Mutating a nanobody against a YCII-related domain-containing protein

The target was a YCII-related domain-containing protein, or one domain of it: METLYVVQSFHEVDGAVLPEKPVLHGMEEFARQRGEQLATQCEGVLVYAQGADTDRGEYSDPVILAKYGRVPDLQQQSLCDCF

The starting binder was a nanobody: QVQLVESGGGLVQPGGSLRLSCAASGFTSSGLLVLTEGWFRQAPGQGLEAVAAILIAFGSTYYADSVKGRFTISRDNSKNTLYLQMNSLRAEDTAVYYCAAFAARLDGDLGITSYWGQGTLVTVSS

A model of the two together, with the target as the first chain:
Amino acid sequence: METLYVVQSFHEVDGAVLPEKPVLHGMEEFARQRGEQLATQCEGVLVYAQGADTDRGEYSDPVILAKYGRVPDLQQQSLCDCF
Amino acid sequence: QVQLVESGGGLVQPGGSLRLSCAASGFTSSGLLVLTEGWFRQAPGQGLEAVAAILIAFGSTYYADSVKGRFTISRDNSKNTLYLQMNSLRAEDTAVYYCAAFAARLDGDLGITSYWGQGTLVTVSS
């Protein structure tokens, strides 16, 4: 199991907010610092931790570390339509 | 080997519907974690435009204003397939549609690699 620290920025396009290409860090502290830095340049930034074990195909639930600005609804509605 | 295969494009009348599919394979076996998937389109003479995206870890979805309320992005995790349901199609939706995946390497560099399908043509015309 490896932990990835993901910095997901969002850009505004004609009133809508869309995710951009994410950035990875190996350490939480660097991801938090990068997220804070990007928050002055982007419409929104989401910083989260993701555990993954690709040999077993297992992935942890994400852990939100920080949110800045406009990060639209993170509720997992599309996953919930499996009931 | 990593592969994205699009299907479902075609000719449709205004007001009609189409469902695009993007079957993904080879990501897990290649040590890749897909973080973000999306649909992009390019109309003749225009640049590439983002249409819809999904954050895999959260299942959250995002849309360009031009398609909001008409298009729905979804994913079938058991089939590893991304969909775009396109309703109430208009002539301005005519474009080549591309699926894309942005994946992390888990066994080396902490870089993100972009993967793209070959594109599928959607034509909305009388």

The site lay mostly on target strands and their adjoining loops. The nanobody's CDR2 met a hydrophobic patch around target L46, Y48 and I64, CDR3 lay along target K21 to H25, and CDR1 reached target V6, Q8 and Y59. Numbering runs sequentially along each chain, without an antibody scheme, and all mutations are in the binder. Every structure and binding change here was predicted by computation, and none was measured.

Step 1 combined F58Y and A104Y. Binder F58, in CDR2, sat against target L46, Y48, P62, I64 and L74, while A104, in CDR3, touched target L24. Predicted binding showed a large loss relative to the starting design. The variant could not be placed reliably, so its contacts were unknown. A hydroxyl in a greasy patch or the extra bulk at 104 might have been responsible.

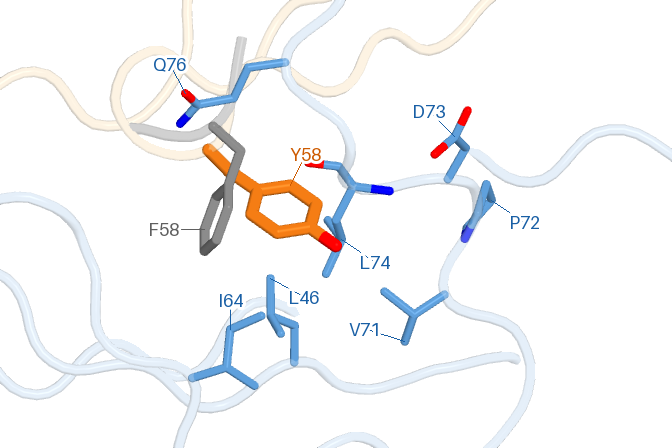
F58Y laid onto the earlier pose, with the old side chain gray, the new one orange, and target residues including L46, I64 and L74 blue. Each close-up shows one of several predicted models, with close polar atoms joined by dashes; some don't hold up in repeat predictions, and the text doesn't count them.

Step 2 tried S60Q in CDR2 and L106R in CDR3. The serine had touched target L74, and the leucine target L4, A52 and T54. This variant was predicted to bind worse. The glutamine added a hydrogen bond to the backbone of target D73, but the arginine kept only target T54. Lost hydrophobic packing may have outweighed the new bond.

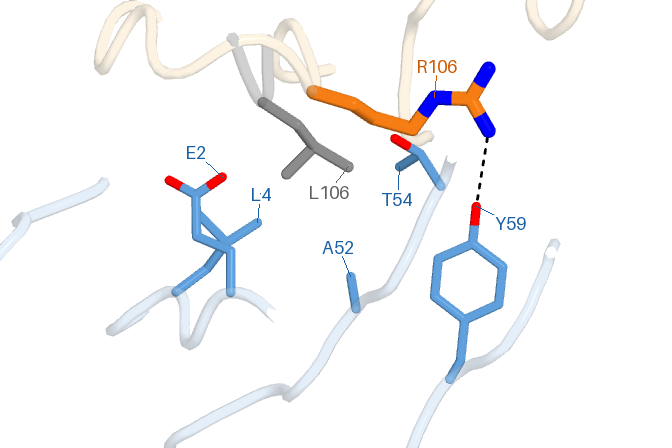
L106R beside target L4, A52 and T54.

Step 3 paired L33V, at a CDR1 leucine touching target Y59, with L106N, at the leucine against target L4, A52 and T54. Computed binding strength seemed level with the starting design, which was retained. The asparagine left target L4 but reached E2 and hydrogen-bonded to the A52 backbone, while the valine added target L4 and A52. The two positions may have compensated for each other.

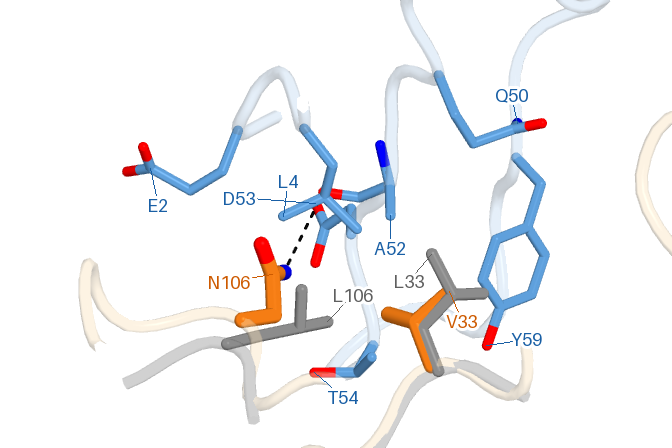
L106N and L33V among target E2, L4, A52, T54 and Y59.

Step 4 made S60Y, next to target L74, and I112E. The CDR3 isoleucine had rested on target K21, P22 and L24, with a backbone hydrogen bond to K21. When binding was modelled, the result was a large loss. No dependable arrangement emerged, leaving it open whether the bulky ring or the charge at a packed position was at fault.

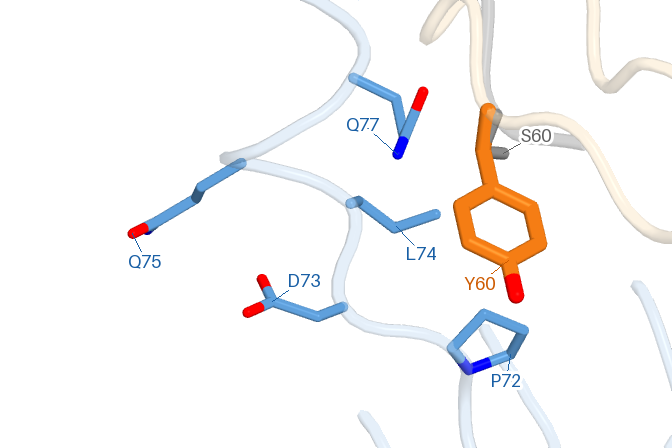
S60Y near target P72, D73 and L74.

Step 5 joined L35M, at a CDR1 residue touching target V6 and P22, to A104Y, beside target L24. The variant was expected to bind worse than the starting design. Methionine kept the same partners and tyrosine added target L4, but binder T36 lost its hydrogen bond to target Q8. The larger side chains may have shifted the loops. Because A104Y still allowed a defined complex here, F58Y became the stronger suspect for step 1.

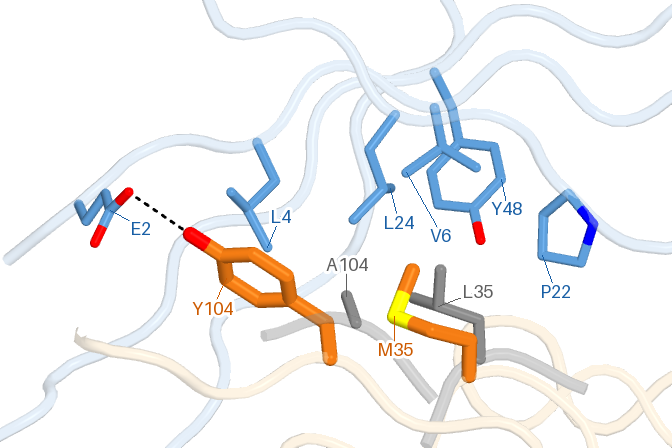
L35M and A104Y with target L4, V6, P22 and L24.

Step 6 tested T36Q in CDR1 and S114W in CDR3. The threonine had hydrogen-bonded to target Q8, and the serine only grazed target K21. Predicted binding strength appeared about unchanged, and neither mutation was kept. Glutamine preserved the bond, added another to the target E20 backbone and touched target P19, while tryptophan stayed marginal. New polar contacts may only have repaid the cost of shedding water.

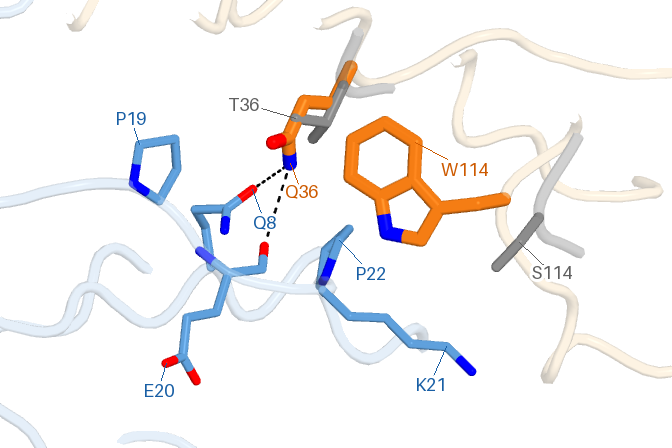
T36Q and S114W with target Q8, P19, E20 and K21.

Step 7 introduced T36V and I112V, replacing the threonine bonded to target Q8 and the isoleucine on target K21, P22 and L24. The binding prediction was a gain, making this the best design so far. Binder V36 traded the hydrogen bond for contact with target P22. Binder V112 kept its backbone bond but released target L24, which binder L35 now reached. A nonpolar residue at 36 plausibly suited the nearby proline, though neither mutation was tested alone.

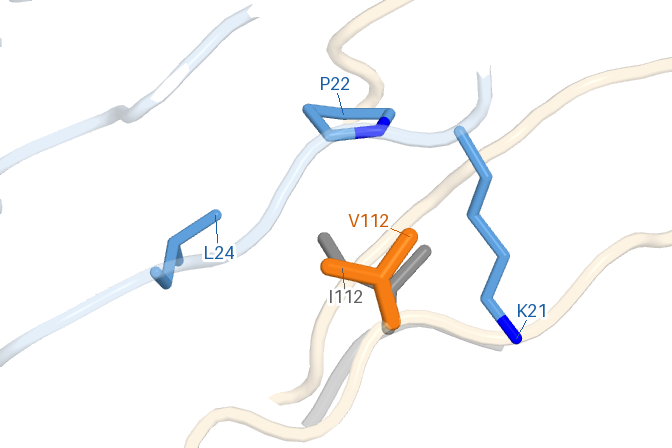
I112V against target K21, P22 and L24.

Step 8 made F58H and G59R in CDR2. The phenylalanine occupied the hydrophobic patch, whereas the glycine had no lasting target contact. This variant was modelled as binding far worse than the best design so far. Histidine lost target L74, arginine found no steady partner, and neighbouring CDR2 residues lost contacts too. A smaller, more polar ring probably suited the patch poorly, although replacing glycine could also have strained the loop.

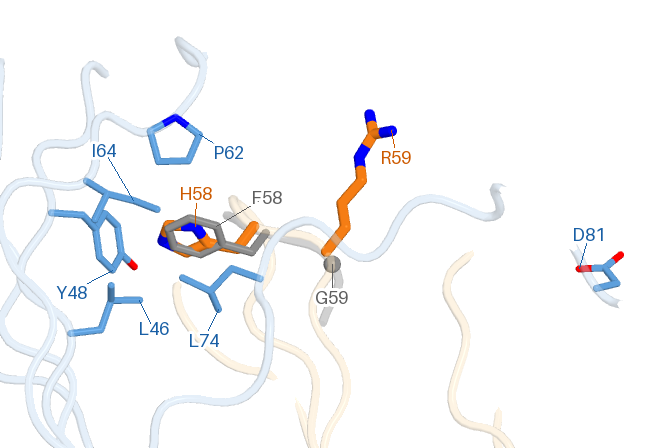
F58H and G59R with target L46, Y48, P62, I64 and L74.

Step 9 combined F102Y and S114D in CDR3. The phenylalanine lay on target K21 and P22, and the serine had no stable partner. Binding strength seemed higher in the prediction, and both mutations were carried forward. Tyrosine added target E20, and aspartate formed a salt bridge with target K21, although binder V112 lost its backbone bond. Either the wider ring contact or the charge pairing could have helped.

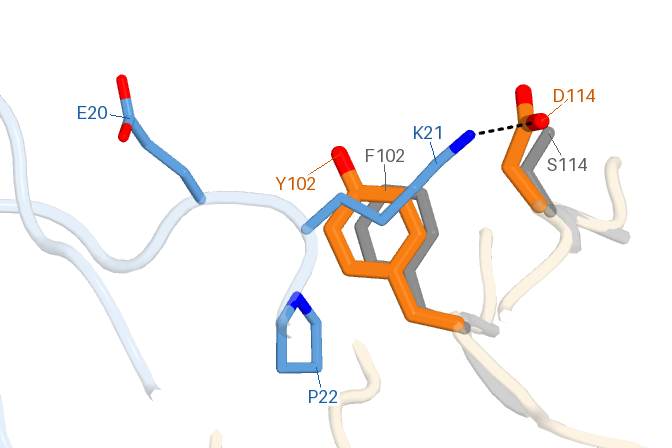
F102Y and S114D beside target E20, K21 and P22.

Step 10 tried L55Y and Y102N. The CDR2 leucine had touched target Q8 and P19, and the tyrosine target E20, K21 and P22. Computed binding showed a large loss against the best design so far. With no trustworthy placement, crowding at 55 and removal of the ring at 102 remained only possible explanations.

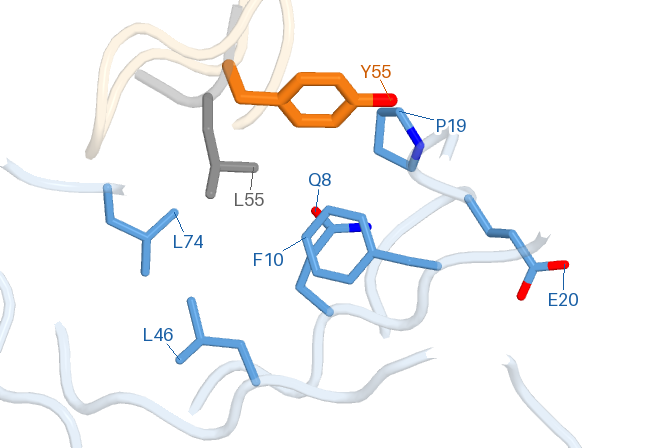
L55Y near target Q8, F10 and P19.

Step 11 paired L55K with F58S, changing the leucine on target Q8 and P19 and the ring in the hydrophobic patch. The variant was predicted to bind far worse. Its position on the target was uncertain, but making both side chains polar probably removed much of the hydrophobic surface that CDR2 could bury.

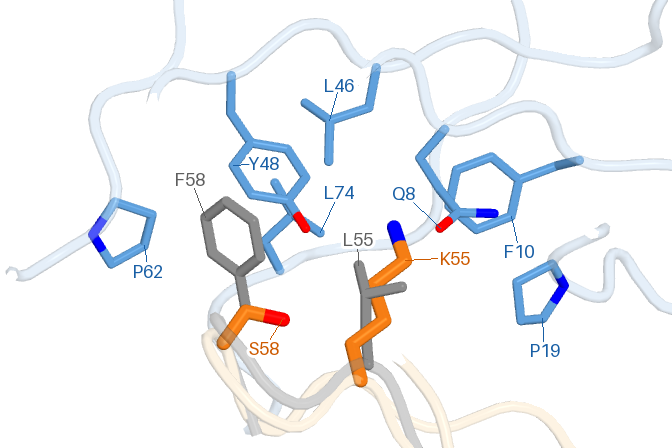
F58S and L55K laid onto the earlier pose, with target Q8, P19, L46 and Y48.

Step 12 made S30L and V36Y in CDR1. The serine had no persistent contact, and the valine touched target P22. Modelled binding strength appeared higher, and this became the best design so far. Binder L30 still had no steady partner, while Y36 settled on target P19. Binder L55 gained target F10, and binder V112 regained its backbone bond and reached target V23, though some other contacts lapsed. Aromatic rings often stack well on proline, which offered a plausible explanation.

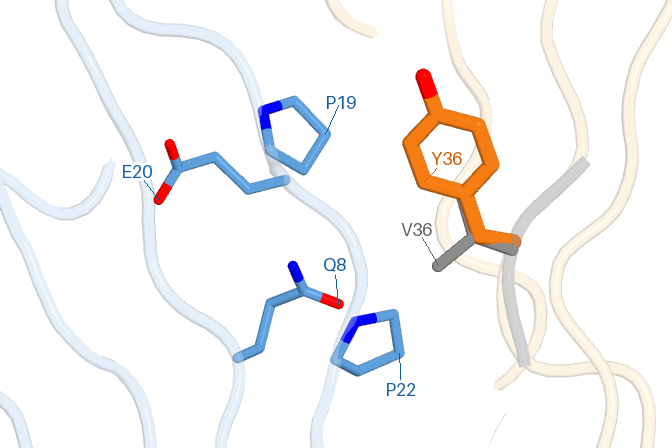
V36Y among target Q8, P19, E20 and P22.

Step 13 tested A104L and L110Y in CDR3. The alanine just brushed target L24, and the leucine met target L4, L24 and H25. The predicted result for binding was a loss. Binder L104 now pressed on target L24, and Y110 hydrogen-bonded to target E2 and exchanged H25 for G26, but binder V112 lost target V23. As in step 5, extra bulk may have disturbed the surrounding fit.

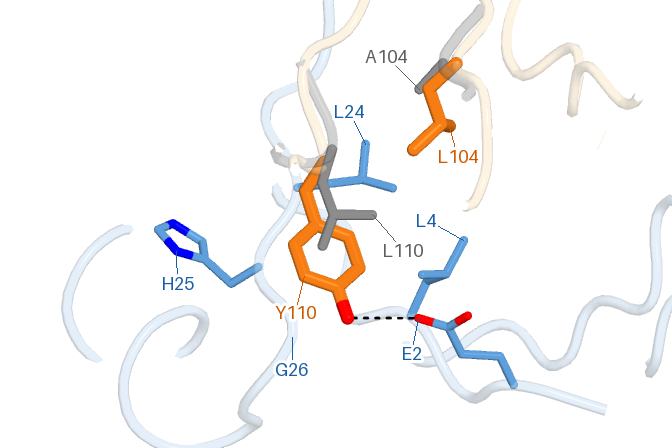
L110Y and A104L with target E2, L4, L24, H25 and G26.

Step 14 combined Y36N and F58V, replacing the rings on target P19 and in the hydrophobic patch. This variant was expected to bind far worse. Asparagine hydrogen-bonded to target Q8 and the E20 backbone, but valine held only target Y48 and P62, and the salt bridge to target K21 disappeared. Valine was probably too short to cover the patch, and losing the ring at 36 may have added to the cost.

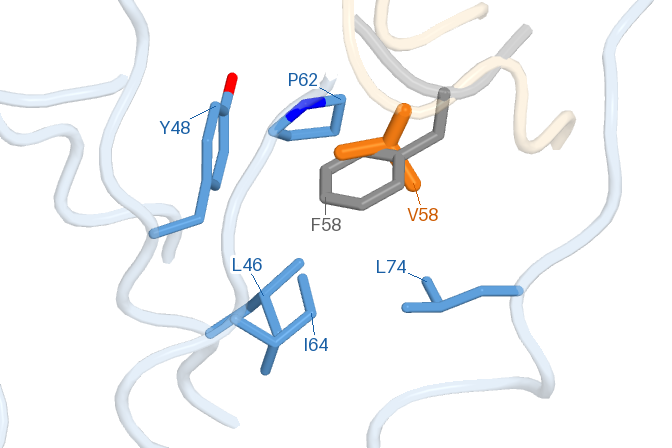
F58V with target L46, Y48, P62, I64 and L74.

Step 15 introduced F58A, in the same patch, and Y102R, at the ring lying on target K21 and P22. Computed binding strength seemed far lower than for the best design so far. No reliable complex was available to explain it, but alanine would leave the patch largely uncovered, and arginine would bring positive charge near a target lysine.

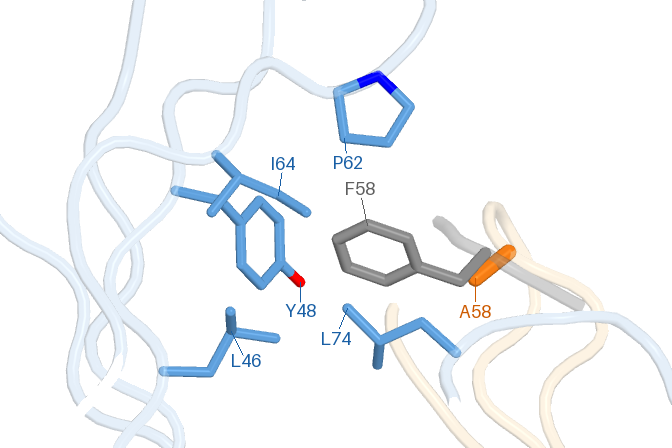
F58A laid onto the earlier pose, with target L46, Y48, P62, I64 and L74.

Step 16 made L30G and D114S. The leucine had no steady partner, and the aspartate formed the salt bridge with target K21. Predicted binding came out on a par with the best design so far, which was retained. Glycine made no lasting contact and serine only skimmed the lysine. Unless the two effects cancelled, neither L30 nor D114 mattered much, pointing to V36Y and F102Y as the likelier sources of the gains in steps 12 and 9.

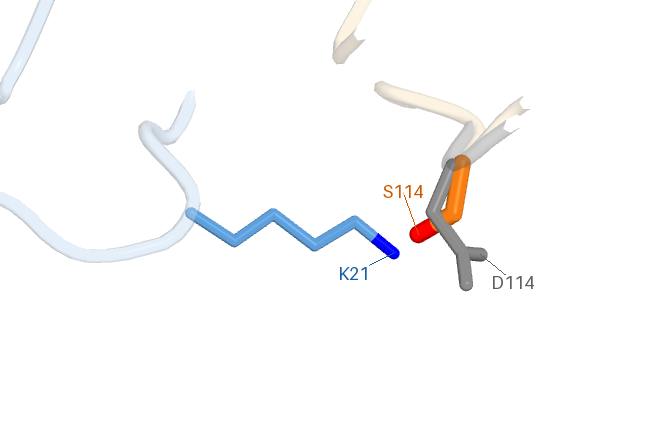
D114S beside target K21.

The best design overall carried S30L, T36Y (by way of valine), F102Y, I112V and S114D, and was predicted to bind far better than the start: QVQLVESGGGLVQPGGSLRLSCAASGFTSLGLLVLYEGWFRQAPGQGLEAVAAILIAFGSTYYADSVKGRFTISRDNSKNTLYLQMNSLRAEDTAVYYCAAYAARLDGDLGVTDYWGQGTLVTVSS

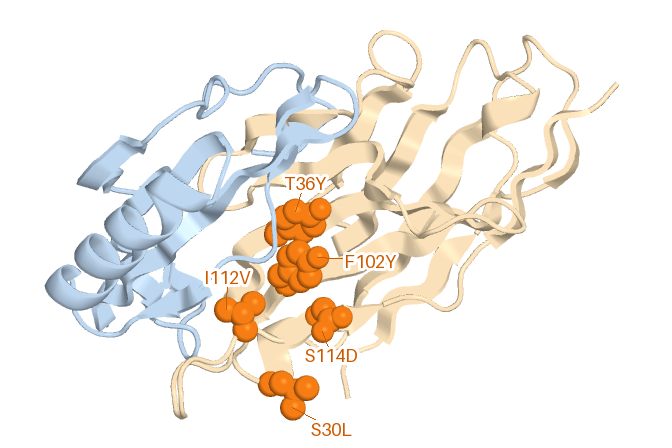
The final complex, with the target pale blue, the binder pale orange, and side chains that differ from the start as orange spheres.

For this target, the predictions favor a hydrophobic CDR2, with binder F58 covering target L46, Y48, P62, I64 and L74, and binder L55 and Y62 against target F10 and P19. Every variant that replaced F58 or L55 fared far worse, although each carried two mutations. They also favor tyrosines at binder positions 36 and 102, against target P19 and P22 respectively, and a compact nonpolar residue at 112 whose backbone can bond to target K21. Binder L106 and L110 complete the packing around target L4, while the aspartate at 114 and the leucine at 30 appear optional. The predictions argue against smaller or more polar residues at 58, extra bulk at 104 and 110, and trading hydrophobic packing for charges or additional hydrogen bonds.